Q: The target is a putative acyl carrier protein from Parvularculaceae: MNSADIDRAVVGILERFTDDWGVDHQITPDSQIVADLEFESIDVIQLVVAIEQHFGIRNMGFDELLMKDGKYVDDLTVRQIADFINKKINGA

The starting antibody Fv, numbered sequentially along each chain, is: VH: EVQLVQSGAEVKKPGESLKISCKASGYDFSRSVIGWVRQMPGKGLEWMGIIALKFGFTRYSPSFQGQVTISADKSISTAYLQWSSLKASDTAMYYCARIDSKHISFDYWGQGTLVTVSS VL: DIQMTQSPSSLSASVGDRVTITCQASQDIYGNLNWYQQKPGKAPKLLIYDADSLYTGVPSRFSGSGSGTDFTLTISSLQPEDIATYYCQQNNMYELFTFGQGTKVEIK

Computed backbone of the complex, before any changes:
């Protein structure tokens, strides 16, 4: 699966999450899931589950994406999420 | 007020099927995650799996993958745990619990459903 | 899989005693640890989230500490109503939610 396919899948998953939340602007690679898409922690859990279901992969090591210096990151961009998935599917 | 109300106790024989329920109220069920926890008699707590209610996706503990099915009916705010063929070793208390939206912890628990499987 | 080991498995103490329960993770879970209390015949209740934060309504005699692999639950002055089994639980990586085996606390 190439990088463009991964980007499109991530945007699609996020669009399905937010389609009834009243988010009124297009989701782009620069979109921030907390600041722009209004995700709460519970939505991140559901996002992780949705990503695993879509790509058919368990145990992707999401602490690498979600944690920095022993704490949860404040926010993530679509680009960061897509790059993480690409790394796990296609190797680093 | 957040409430999780589970179905009543069950007495079953090995090989029978069973579906137990957990009805939620007092919060937005569809934007939540419900987990199931087993407690065998005299033993500790074991998480079994979760269902992420936005899309109904499930995730199981490796020990329970393929052993049970977690599902939900969002129209009645109810999560389910089911077995296609019960074993005597399935005798246990089963709890449903909600995952807190902010702190990723089981903040509200059902009262439990006792399942007894014996010949 | 991440394994959680509690110590001791049981203890007996007097009212007013300081009680300490430990929990060890088989790998670094950062601060991703919760503590629960289960009284006999009842469902569990959340006490501590994120290793050291008191859940709403929990008495201030309960405290949590630790990070990485080693965590502690402390009851500064044991009360009769604290008779229960206490469980730690890791929630690191959202992929696994593992409980410790439990610590039963009794009054002498």
């Amino acid at each position: 699966m190439n990088s463009a396919d991964i980007d499109r899948a991530v945007v699609g998953i996020l669009e399905r999450f937010t389609d009834d939340w009243g988010v009124d602007h297009q989701i782009t690679p620069d979109s921030q899931i907390v600041a722009d898409l209004e995700f709460e922690s519970i939505d991140v859990i559901q996002l992780v589950v949705a990503i695993e279901q879509h790509f058919g992969i368990r145990n992707m090591g999401f602490d690498e994406l979600l944690m920095k210096d022993g704490k949860y990151v404040d926010d993530l961009t679509v680009r960061q999420i897509a790059d993480f998935i690409n790394k796990k599917i296609n190797g680093a | 007020e957040v409430q999780l109300v589970q179905s009543g106790a069950e007495v079953k024989k090995p090989g029978e099927s069973l579906k137990i329920s957990c009805k939620a109220s007092g919060y937005d069920f569809s934007r939540s995650v419900i987990g199931w926890v087993r407690q065998m008699p005299g033993k500790g707590l074991e998480w079994m799996g979760i269902i992420a209610l936005k899309f109904g996706f499930t995730r199981y503990s490796p020990s329970f993958q393929g052993q049970v099915t977690i599902s939900a009916d969002k129209s009645i705010s109810t999560a389910y745990l089911q077995w296609s063929s019960l074993k005597a070793s399935d005798t246990a208390m089963y709890y449903c619990a909600r995952i807190d939206s902010k702190h990723i912890s089981f903040d509200y628990w059902g009262q439990g459903t006792l399942v007894t499987v014996s010949s | 899989d991440i394994q959680m080991t509690q110590s001791p498995s049981s203890l007996s103490a007097s009212v007013g005693d300081r009680v300490t329960i430990t929990c060890q993770a088989s790998q670094d879970i950062y601060g991703n640890l919760n503590w629960y209390q289960q009284k006999p015949g009842k469902a569990p209740k959340l006490l501590i989230y994120d290793a050291d934060s008191l859940y709403t309504g929990v008495p201030s005699r309960f405290s949590g500490s630790g990070s990485g692999t080693d965590f502690t639950l402390t009851i500064s002055s044991l009360q009769p109503e604290d008779i229960a089994t206490y469980y730690c639980q890791q929630n690191n990586m959202y992929e696994l939610f593992t409980f410790g085996q439990g610590t039963k606390v009794e009054i002498k």

A: Every structure here, and every gain, loss or tie in binding, is computed rather than measured.

Q: What would you expect from light-chain Met93Lys as the first step?

A: Expect roughly unchanged binding. Methionine rests against target Asp63, and lysine turns that contact into a salt bridge. However, light-chain Tyr30 loses its hydrogen bond to the same aspartate, so one polar interaction may simply replace another. The starting design remains the running best.

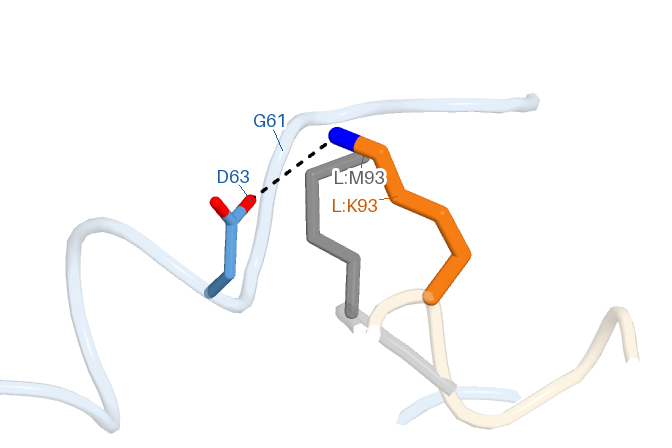
Light-chain Met93Lys near target Gly61 and Asp63, with the old side chain gray, the new one orange and target residues blue. Each close-up shows one of several predicted models, with close polar atoms joined by dashes; the text counts only contacts that most of the models share.

Q: How does binding shift, if at all, with heavy-chain Ile104Val?

A: It doesn't shift appreciably in the prediction. This CDR-H3 isoleucine touches target Ser41 and Ile45, while the shorter valine reaches only Ile45. Keeping that hydrophobic contact seems to be enough, but with no gain, isoleucine stays.

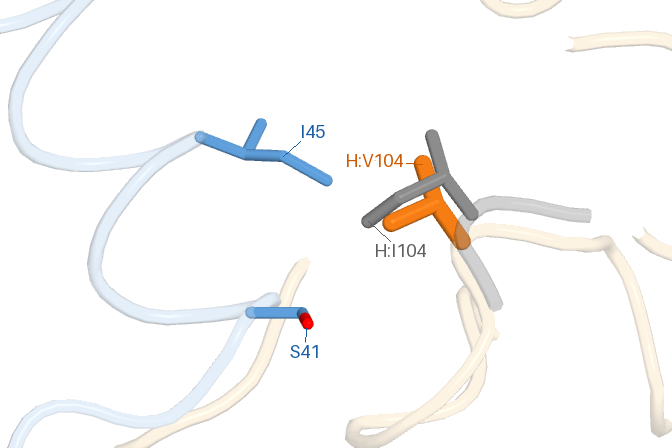
Heavy-chain Ile104Val beside target Ser41 and Ile45.

Q: Is heavy-chain Ser32Glu harmful or helpful?

A: Harmful, the prediction says. The CDR-H1 serine only grazes target Ile42 and Gln46, and glutamate finds no lasting partner. Heavy-chain Leu53 and Lys54 also lose their backbone hydrogen bonds to Gln46, suggesting that the larger, charged side chain unsettles the neighboring loop. Serine is kept.

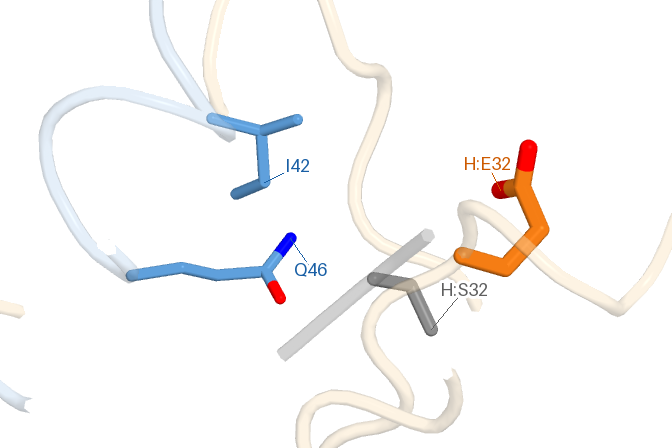
Heavy-chain Ser32Glu with target Ile42 and Gln46.

Q: What would you expect from heavy-chain Ile104Gln?

A: Expect weaker binding. Glutamine forms a hydrogen bond to target Tyr72 but gives up isoleucine's contacts with Ser41 and Ile45. The new bond apparently cannot repay the loss of a nonpolar side chain against Ile45, and the substitution is dropped.

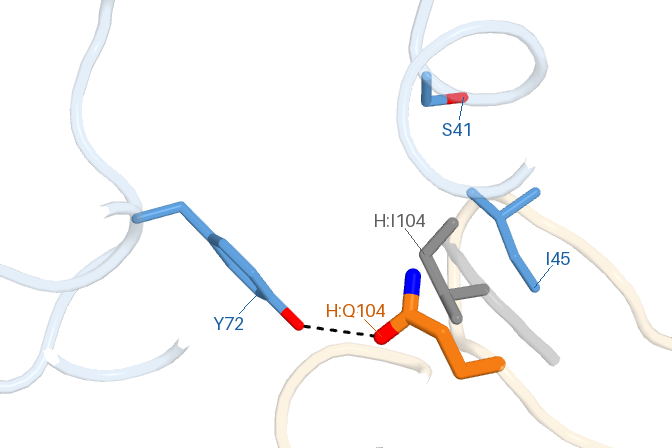
Heavy-chain Ile104Gln among target Ser41, Ile45 and Tyr72.

Q: Which way, if any, does binding move with heavy-chain Lys54Pro?

A: Sharply downward, by prediction. This CDR-H2 lysine lies against target Phe17, hydrogen-bonds to that residue's backbone and forms a salt bridge with Asp20, while its own backbone bonds to Gln46. The proline variant cannot be placed reliably on the target. Proline restricts the backbone and lacks an amide hydrogen, so it may disrupt the loop's fit against Gln46. The running best stands.

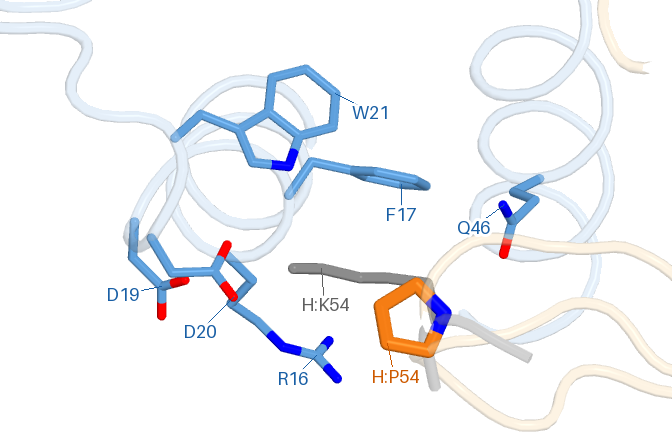
Heavy-chain Lys54Pro laid onto the earlier design's pose, with target Arg16, Phe17, Asp19, Asp20, Trp21 and Gln46.

Q: Does heavy-chain Ile99Trp help or hurt?

A: Neither, going by the prediction. Isoleucine in CDR-H3 sits against target Ile42, whereas the bulky tryptophan hydrogen-bonds to Ser41 and the binder shifts position. Heavy-chain Arg31 swaps its salt bridge from target Asp43 to Glu38, and heavy-chain Val33 and Ala52 leave Gln46. Gains and losses seem to cancel, so isoleucine remains.

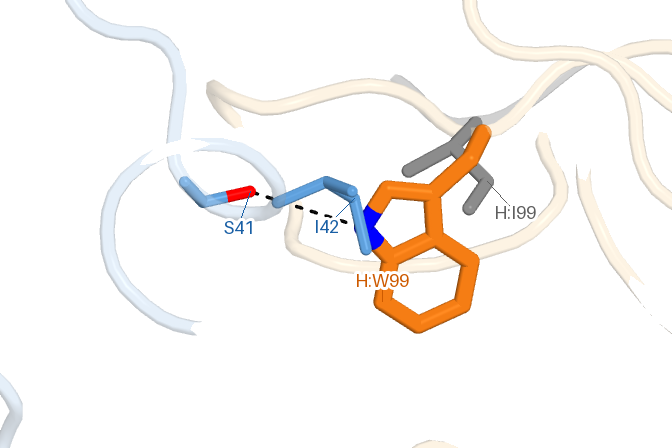
Heavy-chain Ile99Trp with target Ser41 and Ile42, the old binder laid onto the new pose.

Q: What should we expect if heavy-chain Lys54Ile is applied?

A: Expect stronger binding. Lysine's salt bridge to target Asp20 and its hydrogen bond to Phe17 disappear, but isoleucine nestles against both Phe17 and Gln46 and preserves the backbone bond to Gln46. A nonpolar side chain plausibly suits this aromatic neighborhood better than a charge that must shed water. This becomes the running best.

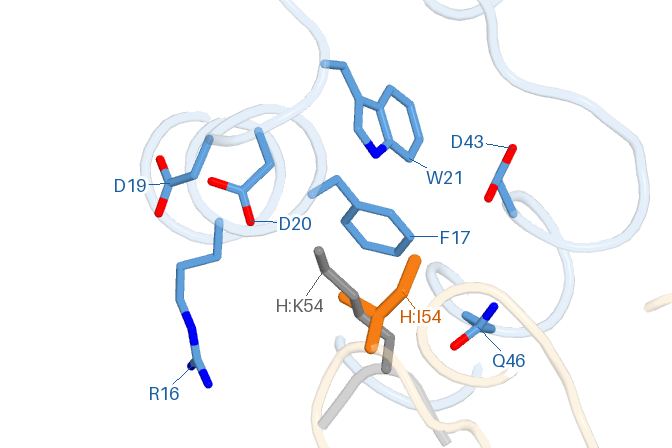
Heavy-chain Lys54Ile with target Arg16, Phe17, Asp19, Asp20, Trp21, Asp43 and Gln46.

Q: Can you tell me whether binding shifts with heavy-chain Arg31His?

A: It is predicted to shift downward. The CDR-H1 arginine lies against target Trp21, hydrogen-bonds to the Glu38 backbone and forms a salt bridge with Asp43. Histidine keeps the backbone bond to Gln46 and touches Asp20, but loses those other interactions, probably because it is shorter and mostly uncharged. Arginine stays.

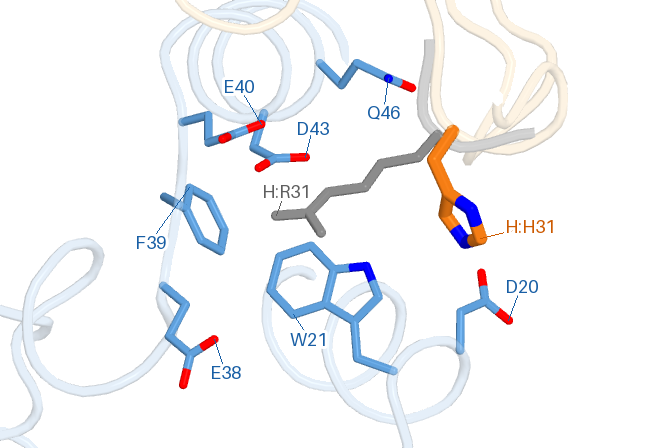
Heavy-chain Arg31His with target Asp20, Trp21, Glu38, Phe39, Glu40, Asp43 and Gln46.

Q: Is heavy-chain Leu53Phe helpful or harmful?

A: Very harmful, in the prediction. Leucine meets the target through a backbone hydrogen bond to Gln46, and with phenylalanine no dependable binding arrangement emerges. The contacts don't explain why, though the ring might distort CDR-H2. Leucine is retained.

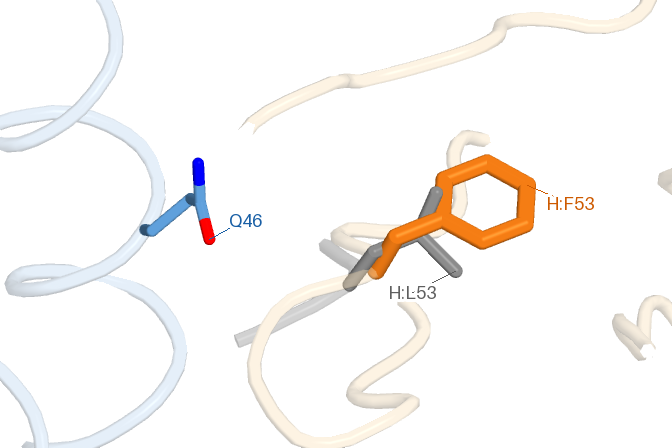
Heavy-chain Leu53Phe near target Gln46.

Q: What would you expect with heavy-chain Arg31Asn?

A: Expect much weaker binding. The variant's position on the target becomes uncertain. Asparagine has neither the length nor the charge that arginine brings to target Trp21, Glu38 and Asp43. Together with the histidine result, this suggests that arginine is an anchor, and it stays.

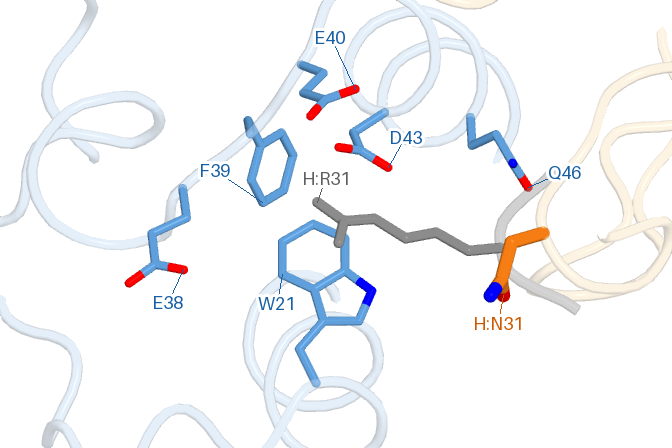
Heavy-chain Arg31Asn with target Trp21, Glu38, Phe39, Glu40, Asp43 and Gln46.

Q: How does binding respond, if at all, to light-chain Tyr30Gly?

A: Predicted binding goes down. In the running best, this CDR-L1 tyrosine covers target Met67 and Gly70, while glycine merely brushes Gly70. Removing the ring probably uncovers the nonpolar methionine and may loosen the loop, so tyrosine is kept.

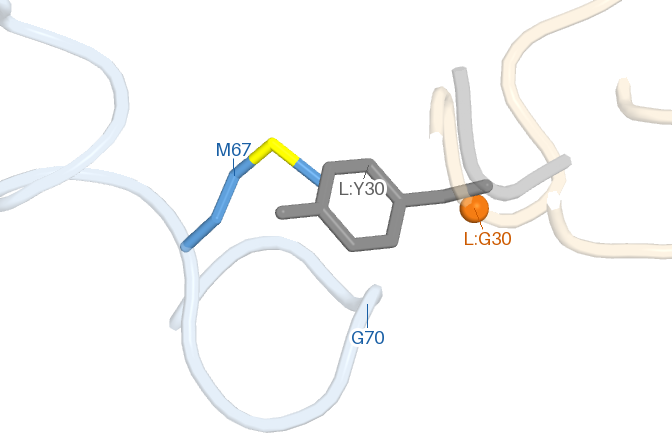
Light-chain Tyr30Gly beside target Met67 and Gly70.

Q: Is heavy-chain Phe57Ile harmful or helpful?

A: Helpful, by the computed estimate. In the running best, this CDR-H2 phenylalanine contacts target Ala50 and Gln53. Isoleucine holds both and also reaches Val49, so a branched side chain may fit this helix face better than a flat ring. It joins Lys54Ile in the running best.

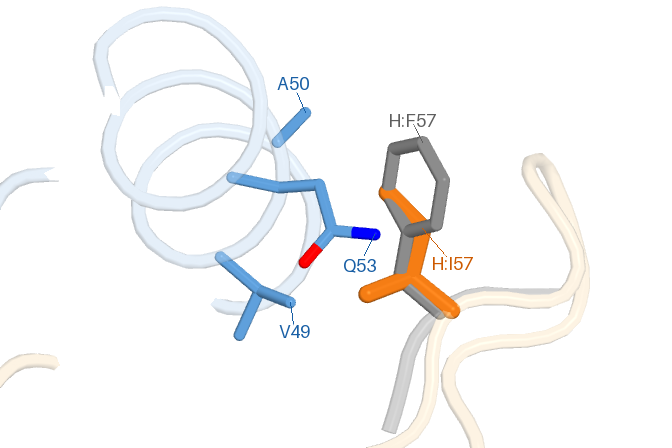
Heavy-chain Phe57Ile against target Val49, Ala50 and Gln53.

Q: What do you expect from heavy-chain Phe55Leu?

A: Expect stronger binding. Phenylalanine touches target Ile13, Arg16, Phe17 and Ala50, and leucine keeps only Arg16 and Phe17. Elsewhere, heavy-chain Arg59 gains a hydrogen bond to the backbone of target Arg58, and heavy-chain Pro62 settles against that same residue. Less bulk may let the whole loop seat better. Leucine is carried into the running best.

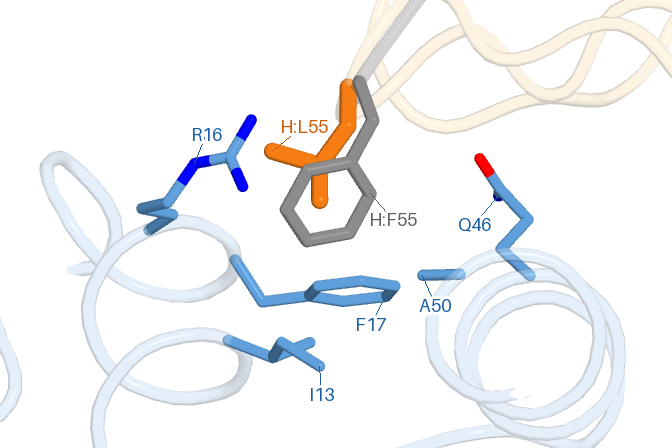
Heavy-chain Phe55Leu with target Ile13, Arg16, Phe17, Gln46 and Ala50.

Q: Does binding shift with heavy-chain Ala52Val?

A: It shifts steeply downward in the prediction. The CDR-H2 alanine sits against target Gln46, and valine adds a contact with Val49. Yet heavy-chain Arg59 loses its bond to target Arg58, and light-chain Phe97 comes away from target Ile45. The space may be too tight for valine's extra methyl groups, so alanine stays.

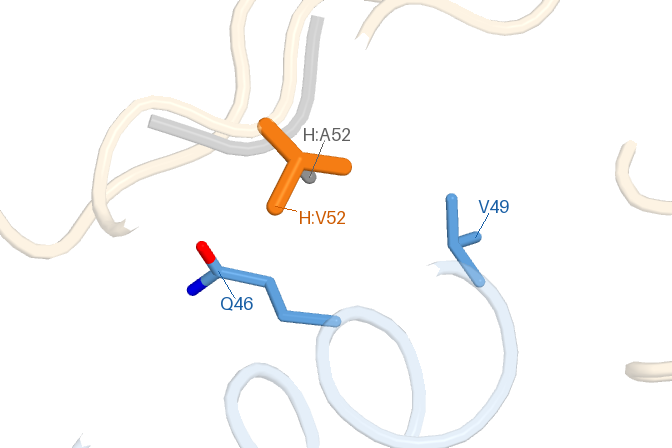
Heavy-chain Ala52Val beside target Gln46 and Val49.

Q: Does heavy-chain Ile104Lys hurt or help?

A: It is predicted to hurt badly. Lysine still touches target Ile45 and hydrogen-bonds to Tyr72, but loses Ser41. Heavy-chain contacts with target Arg58 go too, as does the bond from light-chain Tyr30 to target Asp63. As with glutamine, a polar tip seems ill suited here, and a charge without a salt-bridge partner may add to the cost. Isoleucine remains.

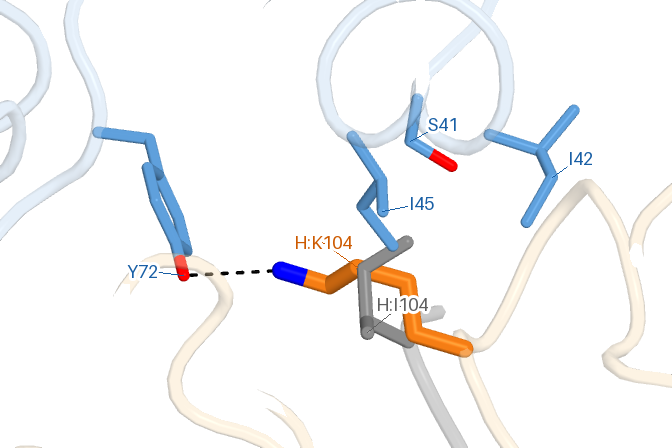
Heavy-chain Ile104Lys among target Ser41, Ile42, Ile45 and Tyr72.

Q: What would you expect from heavy-chain Leu55Val?

A: Expect weaker binding. Valine keeps leucine's contacts with target Arg16 and Phe17, adding one with Ala50 and a backbone hydrogen bond to Arg16. However, heavy-chain Arg59 and Tyr60 lose their hydrogen bonds to target Arg58, and heavy-chain Pro62 pulls away from it. The shorter side chain may draw the loop inward at the expense of that distant edge. Leucine stays.

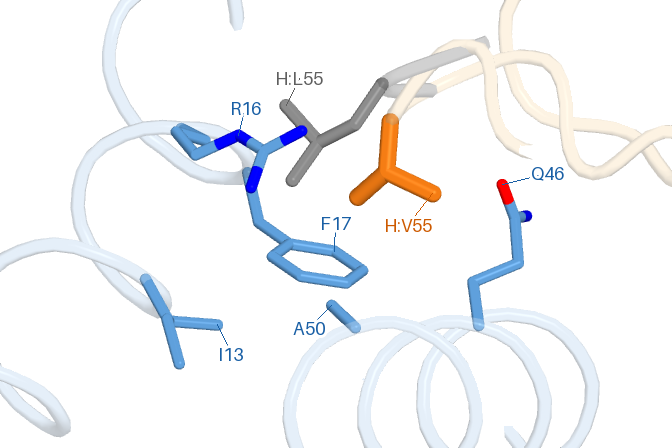
Heavy-chain Leu55Val with target Ile13, Arg16, Phe17, Gln46 and Ala50.

Q: Which design is best overall?

A: The one with heavy-chain Lys54Ile/Phe55Leu/Phe57Ile, all in CDR-H2. It is predicted to bind far better than the start, with a confidently modelled interface. Its sequence is: VH: EVQLVQSGAEVKKPGESLKISCKASGYDFSRSVIGWVRQMPGKGLEWMGIIALILGITRYSPSFQGQVTISADKSISTAYLQWSSLKASDTAMYYCARIDSKHISFDYWGQGTLVTVSS VL: DIQMTQSPSSLSASVGDRVTITCQASQDIYGNLNWYQQKPGKAPKLLIYDADSLYTGVPSRFSGSGSGTDFTLTISSLQPEDIATYYCQQNNMYELFTFGQGTKVEIK

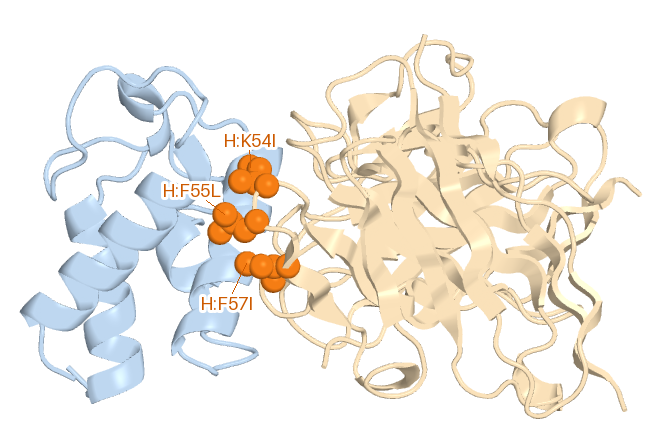
The whole final complex, with the target pale blue, the binder pale orange and side chains that differ from the start as orange spheres.

Q: What does this target want from a binder?

A: The predictions favor medium-sized aliphatic side chains in CDR-H2: isoleucine at heavy-chain 54 against target Phe17 and Gln46, leucine at 55 against Arg16 and Phe17, and isoleucine at 57 along Val49, Ala50 and Gln53. They also favor keeping heavy-chain Ser32 and Ala52 small and retaining Leu53, in designs that preserve the backbone hydrogen bonds to target Gln46.

Heavy-chain 31 does best with arginine, which spans target Trp21, Glu38 and Asp43. Heavy-chain 104 prefers isoleucine or valine against target Ile45, and light-chain 30 prefers tyrosine to glycine over target Met67. Heavy-chain 99 and light-chain 93 each tolerate the one substitution tried.

On the heavy chain, the predictions argue against proline at 54, added bulk at 52 or 53, glutamate at 32, shorter residues at 31, valine in place of leucine at 55, and polar or charged side chains at 104. A new local contact is no guarantee of better predicted binding, especially when it costs contacts elsewhere, such as those with target Arg58.